Side-chain changes in a nanobody modelled against a sulfur carrier protein

A phenylalanine on a surface loop of the target marked the site, lying near a nonpolar patch of strand residues, several arginines and a C-terminal tail ending in two glycines. The target was the molybdopterin synthase sulfur carrier subunit from Acetobacter, and the binder was a nanobody. All structures and binding outcomes were computational predictions, and none was measured.

Target sequence: MSADVTVLYFAALRERMGRSRDILTLSENTRTVGALLMERRKVDPTLDAALSGPGTLRVAVNRQLSDLSAPVQAGDEVAVFPPMTGG

Starting nanobody: EVQLVESGGGLVQAGGSLRLFCAASGFSVSGYDMAWLRQAPGKRREWVALITTAGTLFYAKSVKDRFTISRDNAKNTVSLQMNSLKPEDTAIYFCAKEDYGEDTSTVSWGQGTQVTVSS

The predicted pose of the binder on its target:
């Protein structure tokens, strides 16, 4: 079964990406949020640039605040926010 | 000058409710993603709730269905309604402004308000 995940870009990421979402296909090597994003960054230089920089990358899976180690499954919604530093 | 002032914390028994308030000055809460974080003794600071400029809501798993973040643009405040409180909710709660700059994104928070939940 094809395993698709919807990635939603929030805050300034939407503007940096020029789009609000992407549909990404899971593979055996992309079962966490971090792995999924890392694989996409290899082929999407806009995303790679948008997620680069100092700070902590914050994500959510199905509206639940998480981190990059969170598992992802087909049909999940992954929200991504720009990296942030504390002030 | 950007300022965030949290209030509404206190001592409450398990099962009780509290409502936290965050008064913002120096910026409009409607223009930024706003969040609540908390830090329990000996623990890392954790994100509790987030409301985006578009009004999309995000919650930590531990507080989902018990806490509600809201924003009042007219009063320039953000609130956190906390129901069915548990001792593990004991923490200093911080209101945060998330500032997404061109090259660097930062988070700023206030001094915090203590919430203590007794069993």
């Amino acid at each position: 079964m094809s395993a698709d995940v919807t990635v939603l870009y929030f805050a300034a990421l939407r503007e940096r990406m020029g789009r609000s979402r992407d549909i990404l296909t899971l593979s055996e090597n992309t079962r966490t949020v971090g792995a999924l994003l890392m694989e996409r960054r290899k082929v999407d230089p806009t995303l790679d640039a948008a997620l680069s920089g100092p700070g902590t990358l914050r994500v959510a899976v199905n509206r639940q605040l998480s981190d990059l180690s969170a598992p992802v499954q087909a049909g999940d919604e992954v929200a991504v926010f720009p990296p942030m530093t504390g002030g | 000058e950007v300022q965030l002032v949290e209030s509404g914390g206190g001592l409450v028994q398990a099962g009780g409710s509290l409502r936290l308030f965050c008064a913002a000055s120096g910026f409009s809460v409607s223009g930024y993603d706003m969040a609540w974080l908390r830090q329990a003794p000996g623990k890392r600071r954790e994100w509790v709730a987030l409301i985006t400029t578009a009004g999309t809501l995000f919650y930590a798993k531990s507080v989902k269905d018990r806490f509600t973040i809201s924003r009042d643009n007219a009063k320039n405040t953000v609130s956190l309604q906390m129901n069915s409180l548990k001792p593990e909710d004991t923490a200093i709660y911080f209101c945060a402004k998330e500032d997404y700059g061109e090259d660097t994104s930062t988070v700023s928070w206030g001094q915090g308000t203590q919430v203590t939940v007794s069993s």

Residues were numbered sequentially along each chain, without an antibody numbering scheme. In the starting model, the binder's CDR2 lay against target Phe10 and the neighboring strands, while CDR3 reached target Arg58 and ran along the tail. This nanobody served as the first working design, and each mutant was made from and compared with the working design of the time.

The V107M mutant, changed in CDR3, ranked about level with the working design and was not kept. Binder Val107 had formed a main-chain hydrogen bond with target Thr85 and rested on Gly86. Methionine made no lasting contact, suggesting that those interactions counted for little here.

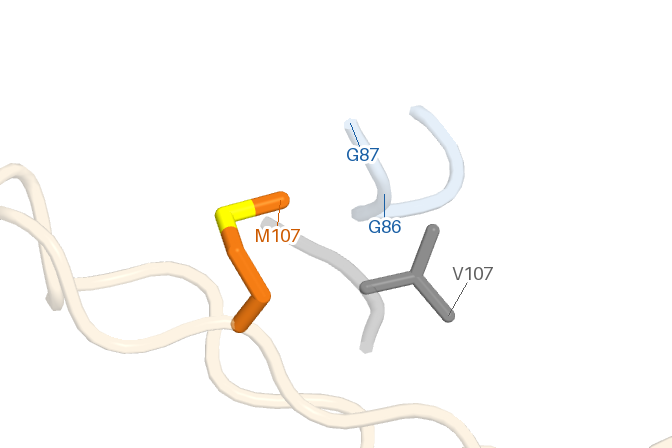
V107M near target Gly86 and Gly87, with the old binder laid onto the new pose, the old side chain gray, the new one orange and target residues blue. The close-ups each come from a single predicted structure, whose polar contacts are dashed; the text counts only contacts that most of the models share.

The combination of L57Y in CDR2 with G101Y and T106H in CDR3 was disfavored by the calculation. Binder position 57 still only grazed target Arg63. Binder Tyr101 lost the backbone hydrogen bond that glycine had made to target Arg16, whereas binder His106 gained a hydrogen bond to target Thr85. Packing around target Met84 also shifted, and no single change could be blamed.

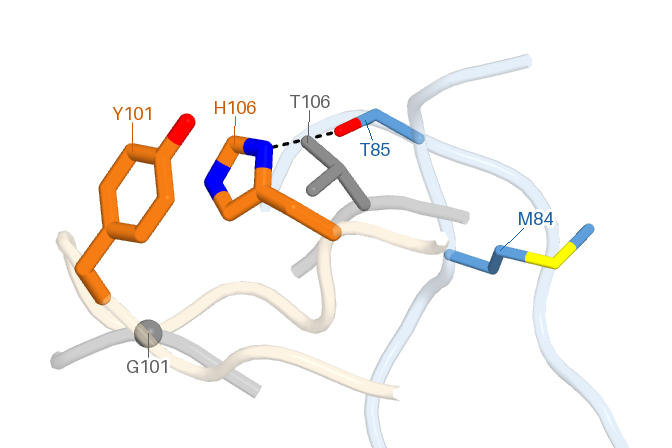
T106H and G101Y, shown with target Met84 and Thr85.

F58G, in CDR2, ranked far worse. Binder Phe58 had nestled among target Phe10, Ala60, Arg63, Leu65, Ala79 and Phe81, and with glycine there the nanobody could not be placed reliably. The ring probably anchored the complex by covering this largely nonpolar patch.

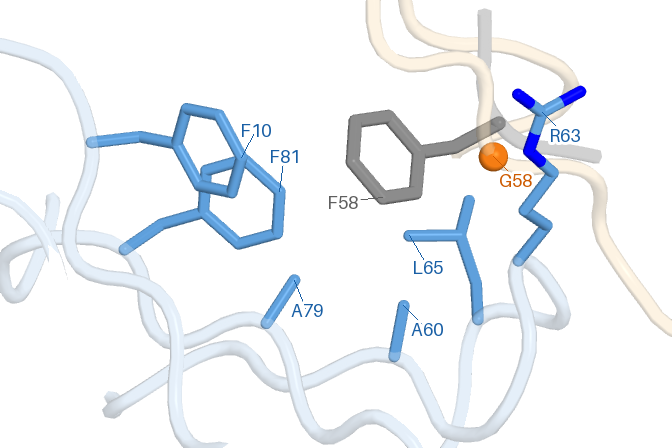
F58G amid target Phe10, Ala60, Arg63, Leu65, Ala79 and Phe81.

The CDR3 change Y100L was computed to be unfavorable. Binder Tyr100 had touched target Ala11, Pro82 and Met84 and hydrogen-bonded to Arg58, but leucine kept only the Ala11 contact. New packing of binder Leu37 and Val107 against target Met84 apparently did not make up for the reach and polar group of tyrosine.

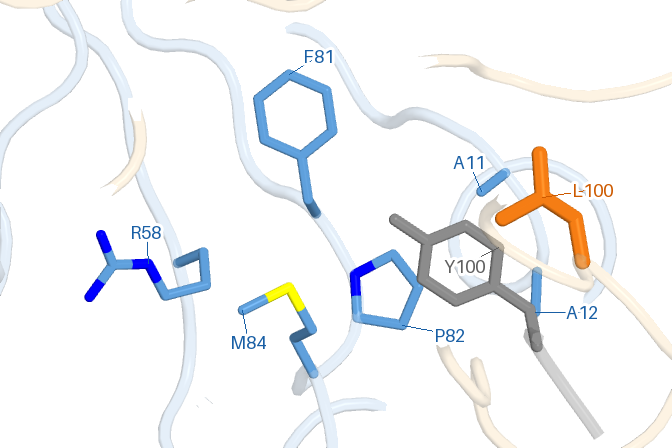
Y100L with target Ala11, Arg58, Pro82 and Met84.

T56D, in CDR2, ranked better and gave the new working design. Binder Thr56 had leaned on target Phe10 and Arg63. Aspartate stayed against Phe10 and formed a salt bridge with Arg63, although binder Thr52 eased away from target Phe10. Placing a negative charge beside the arginine may have supplied the gain in this background.

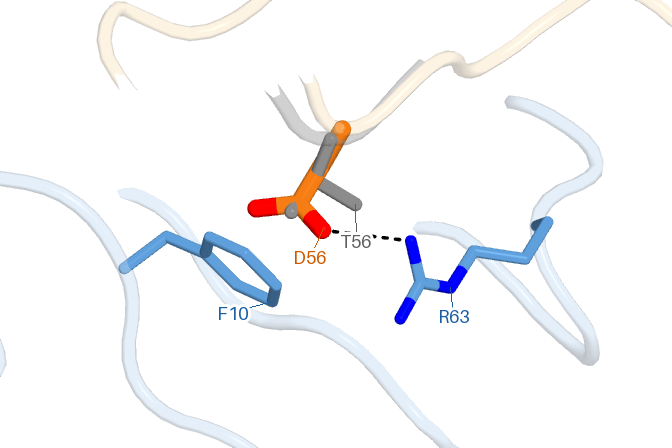
T56D beside target Phe10 and Arg63.

A mutant carrying T52V and A54E in CDR2 and V107L in CDR3 was favored by the calculation, and all three changes were carried forward. Binder Val52 set a nonpolar side chain against target Phe10, which threonine had only brushed. Binder Glu54 formed a salt bridge with target Arg14, where alanine had had no regular partner. Binder Leu107 lay against target Met84, giving up valine's contacts with Thr85, Gly86 and Gly87, and binder Tyr100 lost its hydrogen bond to target Arg58. The gain could be credited only to the set.

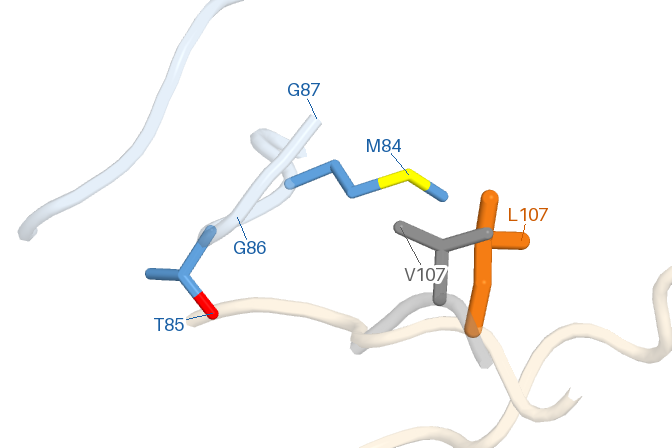
V107L alongside target Met84, Thr85, Gly86 and Gly87.

F58D, together with T104M and S105V in CDR3, was strongly disfavored. Binder Thr104 had contacted target Pro54, Pro83 and Thr85, and binder Ser105 had paired with the backbone of the tail, but the mutant yielded no dependable binding geometry. A carboxylate would be expected to suit the nonpolar patch poorly, though the CDR3 changes may have contributed.

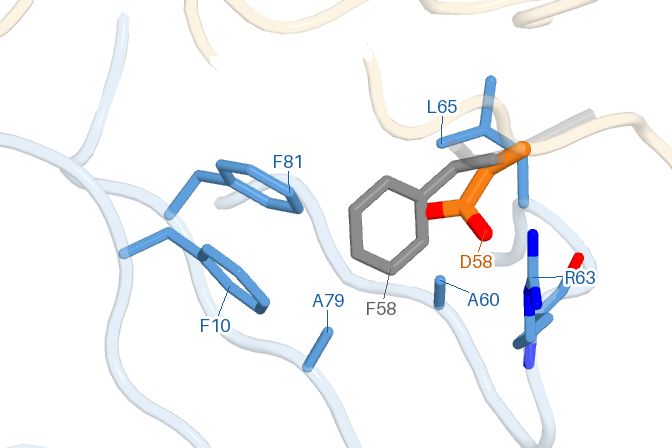
F58D with target Phe10, Arg63, Leu65 and Phe81.

F58G, made this time in the updated working design, ranked far worse. Removing the ring that covered target Phe10, Phe81 and their neighbors again left the nanobody's position uncertain. The changes adopted in the meantime evidently could not stand in for it.

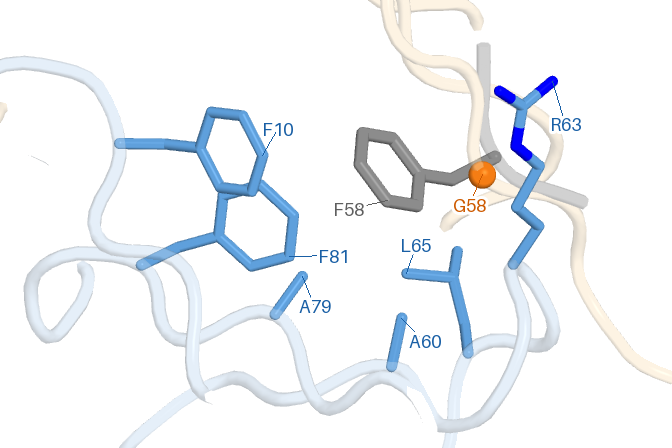
F58G with target Phe10, Ala60, Leu65 and Phe81.

The mutant combining E54W and D56Q in CDR2 with D103Q in CDR3 was computed to be highly unfavorable. Binder Trp54 met target Phe10 in place of the salt bridge to Arg14, and binder Gln56 still touched target Phe10 and Arg63 but without a charge pair. Binder Gln103 gained a backbone hydrogen bond to target Arg16, which aspartate had hardly reached. Removing three acidic groups at once near an arginine-rich surface may have been costly, as may the bulk of tryptophan, but these effects were not separated.

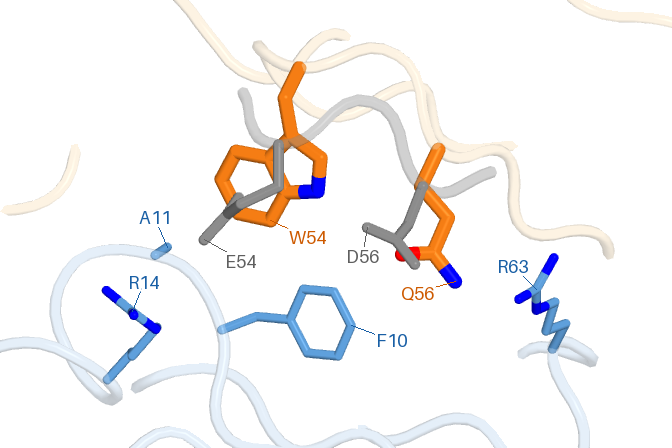
D56Q and E54W near target Phe10, Ala11, Arg14 and Arg63.

F58V ranked far worse than the working design. No trustworthy arrangement of the complex emerged. Valine is nonpolar but short and branched, and probably could not cover the target surface from Phe10 to Leu65 as phenylalanine had.

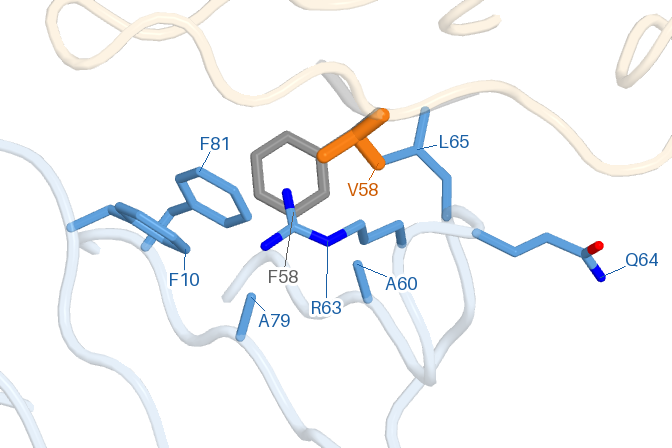
F58V among target Phe10, Ala60, Arg63, Leu65, Ala79 and Phe81.

E54G left the ranking essentially unchanged, and glutamate was retained. Glycine gave up the salt bridge to target Arg14 and made no persistent contact of its own. That bridge therefore seemed dispensable, which pointed to T52V, V107L or both as the likelier source of the earlier joint gain.

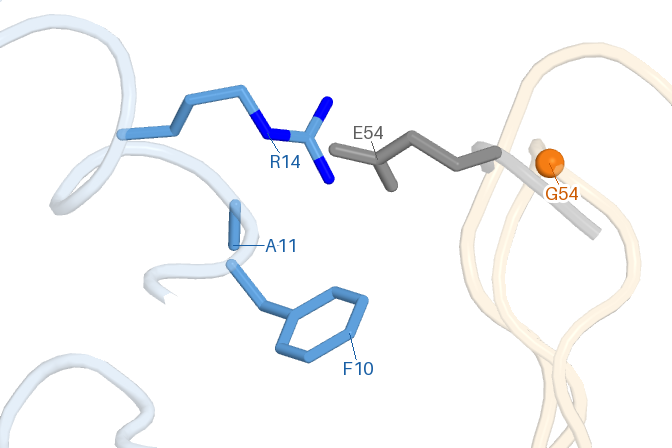
E54G near target Phe10, Ala11 and Arg14.

F58M and Y59F in CDR2, made with T106M in CDR3, were strongly disfavored by the calculation. Binder Met58 reached the same patch as phenylalanine except for target Ala60. Binder Phe59 preserved the main-chain hydrogen bonds to target Arg63 and Leu65, binder position 106 remained peripheral, and binder Asp56 came off target Phe10. These small differences did not readily explain so large a penalty, although a flexible methionine may have filled the patch less well than a flat ring.

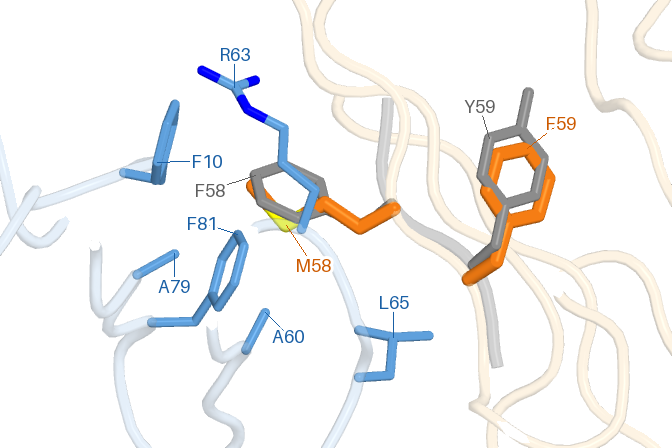
F58M and Y59F with target Phe10, Ala60, Arg63, Leu65 and Phe81.

D33L, in CDR1, ranked far better and was taken into the working design. Binder Asp33 had scarcely met target Ala11, whereas leucine settled against both Ala11 and Phe81. Binder Leu50 also gained contact with target Leu65, and binder Glu54 with target Phe10. Replacing a charge beside nonpolar surface with a hydrocarbon side chain probably extended the hydrophobic core of the interface. The gain came despite some lost contacts, including the salt bridge from binder Glu98 to target Arg58.

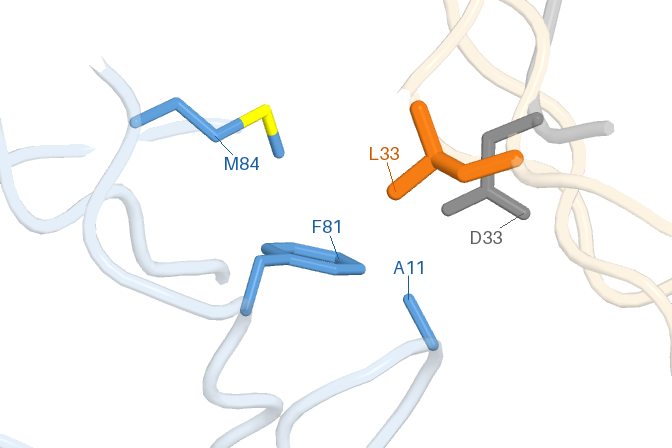
D33L with target Ala11, Phe81 and Met84.

F58W was computed to be highly unfavorable. Tryptophan touched the same target residues as phenylalanine, but binder Tyr59 lost its main-chain hydrogen bond with target Arg63. Packing of binder Asp56 on that arginine and of binder Ser105 on target Met84 also disappeared. The larger ring may have fitted only by displacing its neighbors.

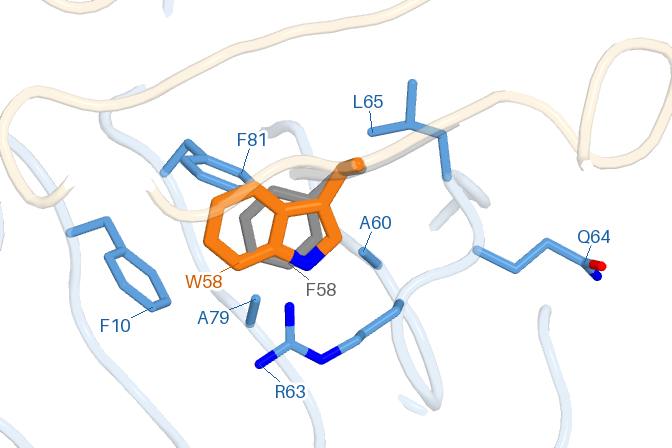
F58W amid target Phe10, Arg63, Gln64, Leu65 and Phe81.

The S105A mutant, changed in CDR3, ranked worse. In the working design, binder Ser105 hydrogen-bonded to target Arg16, lay against Pro82 and Met84, and paired with the backbone of Thr85. Alanine made only main-chain bonds, to target Pro83 and Thr85, and the contacts of binder Thr104 and Leu107 changed as well. The serine hydroxyl thus seemed to help position the loop.

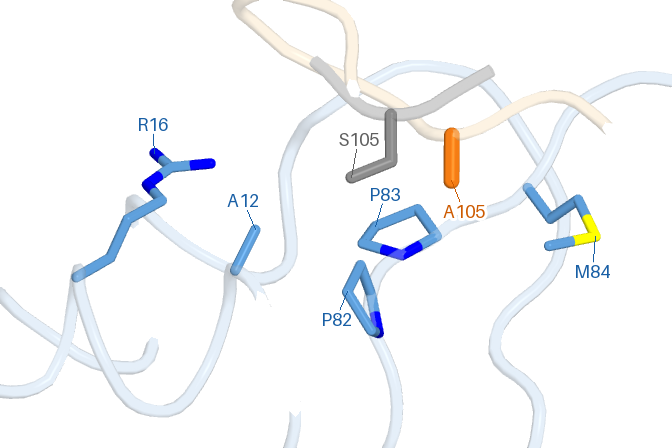
S105A near target Arg16, Pro82, Pro83 and Met84.

D56V was computed to be roughly neutral, so aspartate stayed. Valine remained against target Arg63 but lost the salt bridge and the contact with target Phe10. Despite the earlier gain from T56D, a charge at this position was apparently not required in this later background.

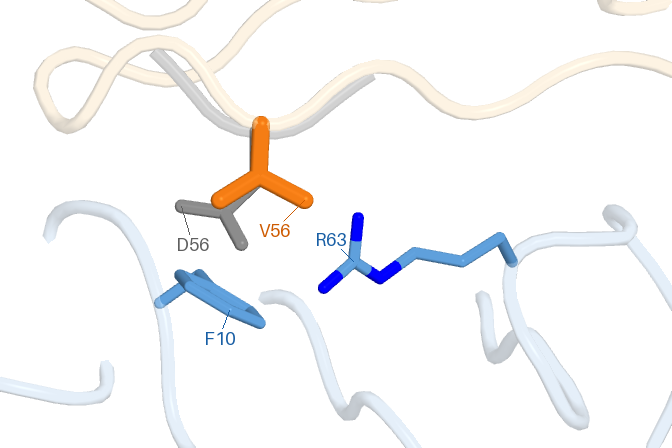
D56V beside target Phe10 and Arg63.

The mutant with L33D, V52T and S105A, one change in each CDR, ranked far worse. Binder Asp33 lost target Phe81 and only skimmed Ala11, binder Thr52 kept target Phe10 but not Phe81, and binder Ala105 lacked the hydrogen bond to target Arg16. The salt bridge from binder Glu98 to target Arg58 returned without rescuing the design. The result agreed with the single changes at positions 33 and 105, leaving the share of V52T unknown.

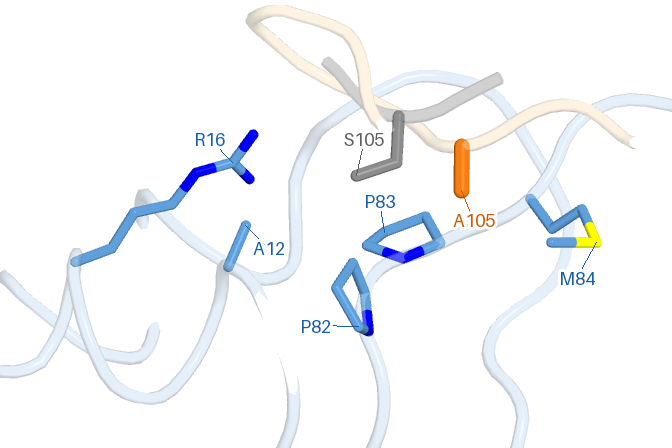
S105A with target Ala12, Arg16, Pro82, Pro83 and Met84.

The best design overall carried D33L, T52V, A54E, T56D and V107L. It ranked far better than the starting nanobody, and its interface was predicted with confidence.

Final nanobody: EVQLVESGGGLVQAGGSLRLFCAASGFSVSGYLMAWLRQAPGKRREWVALIVTEGDLFYAKSVKDRFTISRDNAKNTVSLQMNSLKPEDTAIYFCAKEDYGEDTSTLSWGQGTQVTVSS

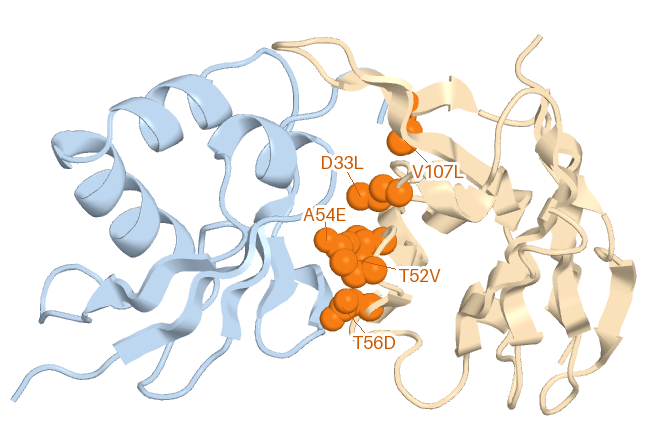
The whole final complex, with the target pale blue, the binder pale orange and side chains that differ from the start as orange spheres.

Against this target, the predictions chiefly favored closely fitted nonpolar contact around its Phe10 and Phe81. They favored phenylalanine at binder position 58, beside the main-chain pairing of position 59, and leucine over aspartate at position 33. Valine at 52 and leucine at 107 were favored only as part of a group. In CDR3, the calculation preferred tyrosine to leucine at 100 and serine to alanine at 105, consistent with a benefit from hydrogen bonding near the target's tail. Acidic residues at binder positions 54 and 56 complemented target Arg14 and Arg63, though either could be replaced singly at little predicted cost. The changes to avoid were a smaller, larger or charged side chain at 58, aspartate at 33, and the joint replacement of the acidic residues at 54, 56 and 103.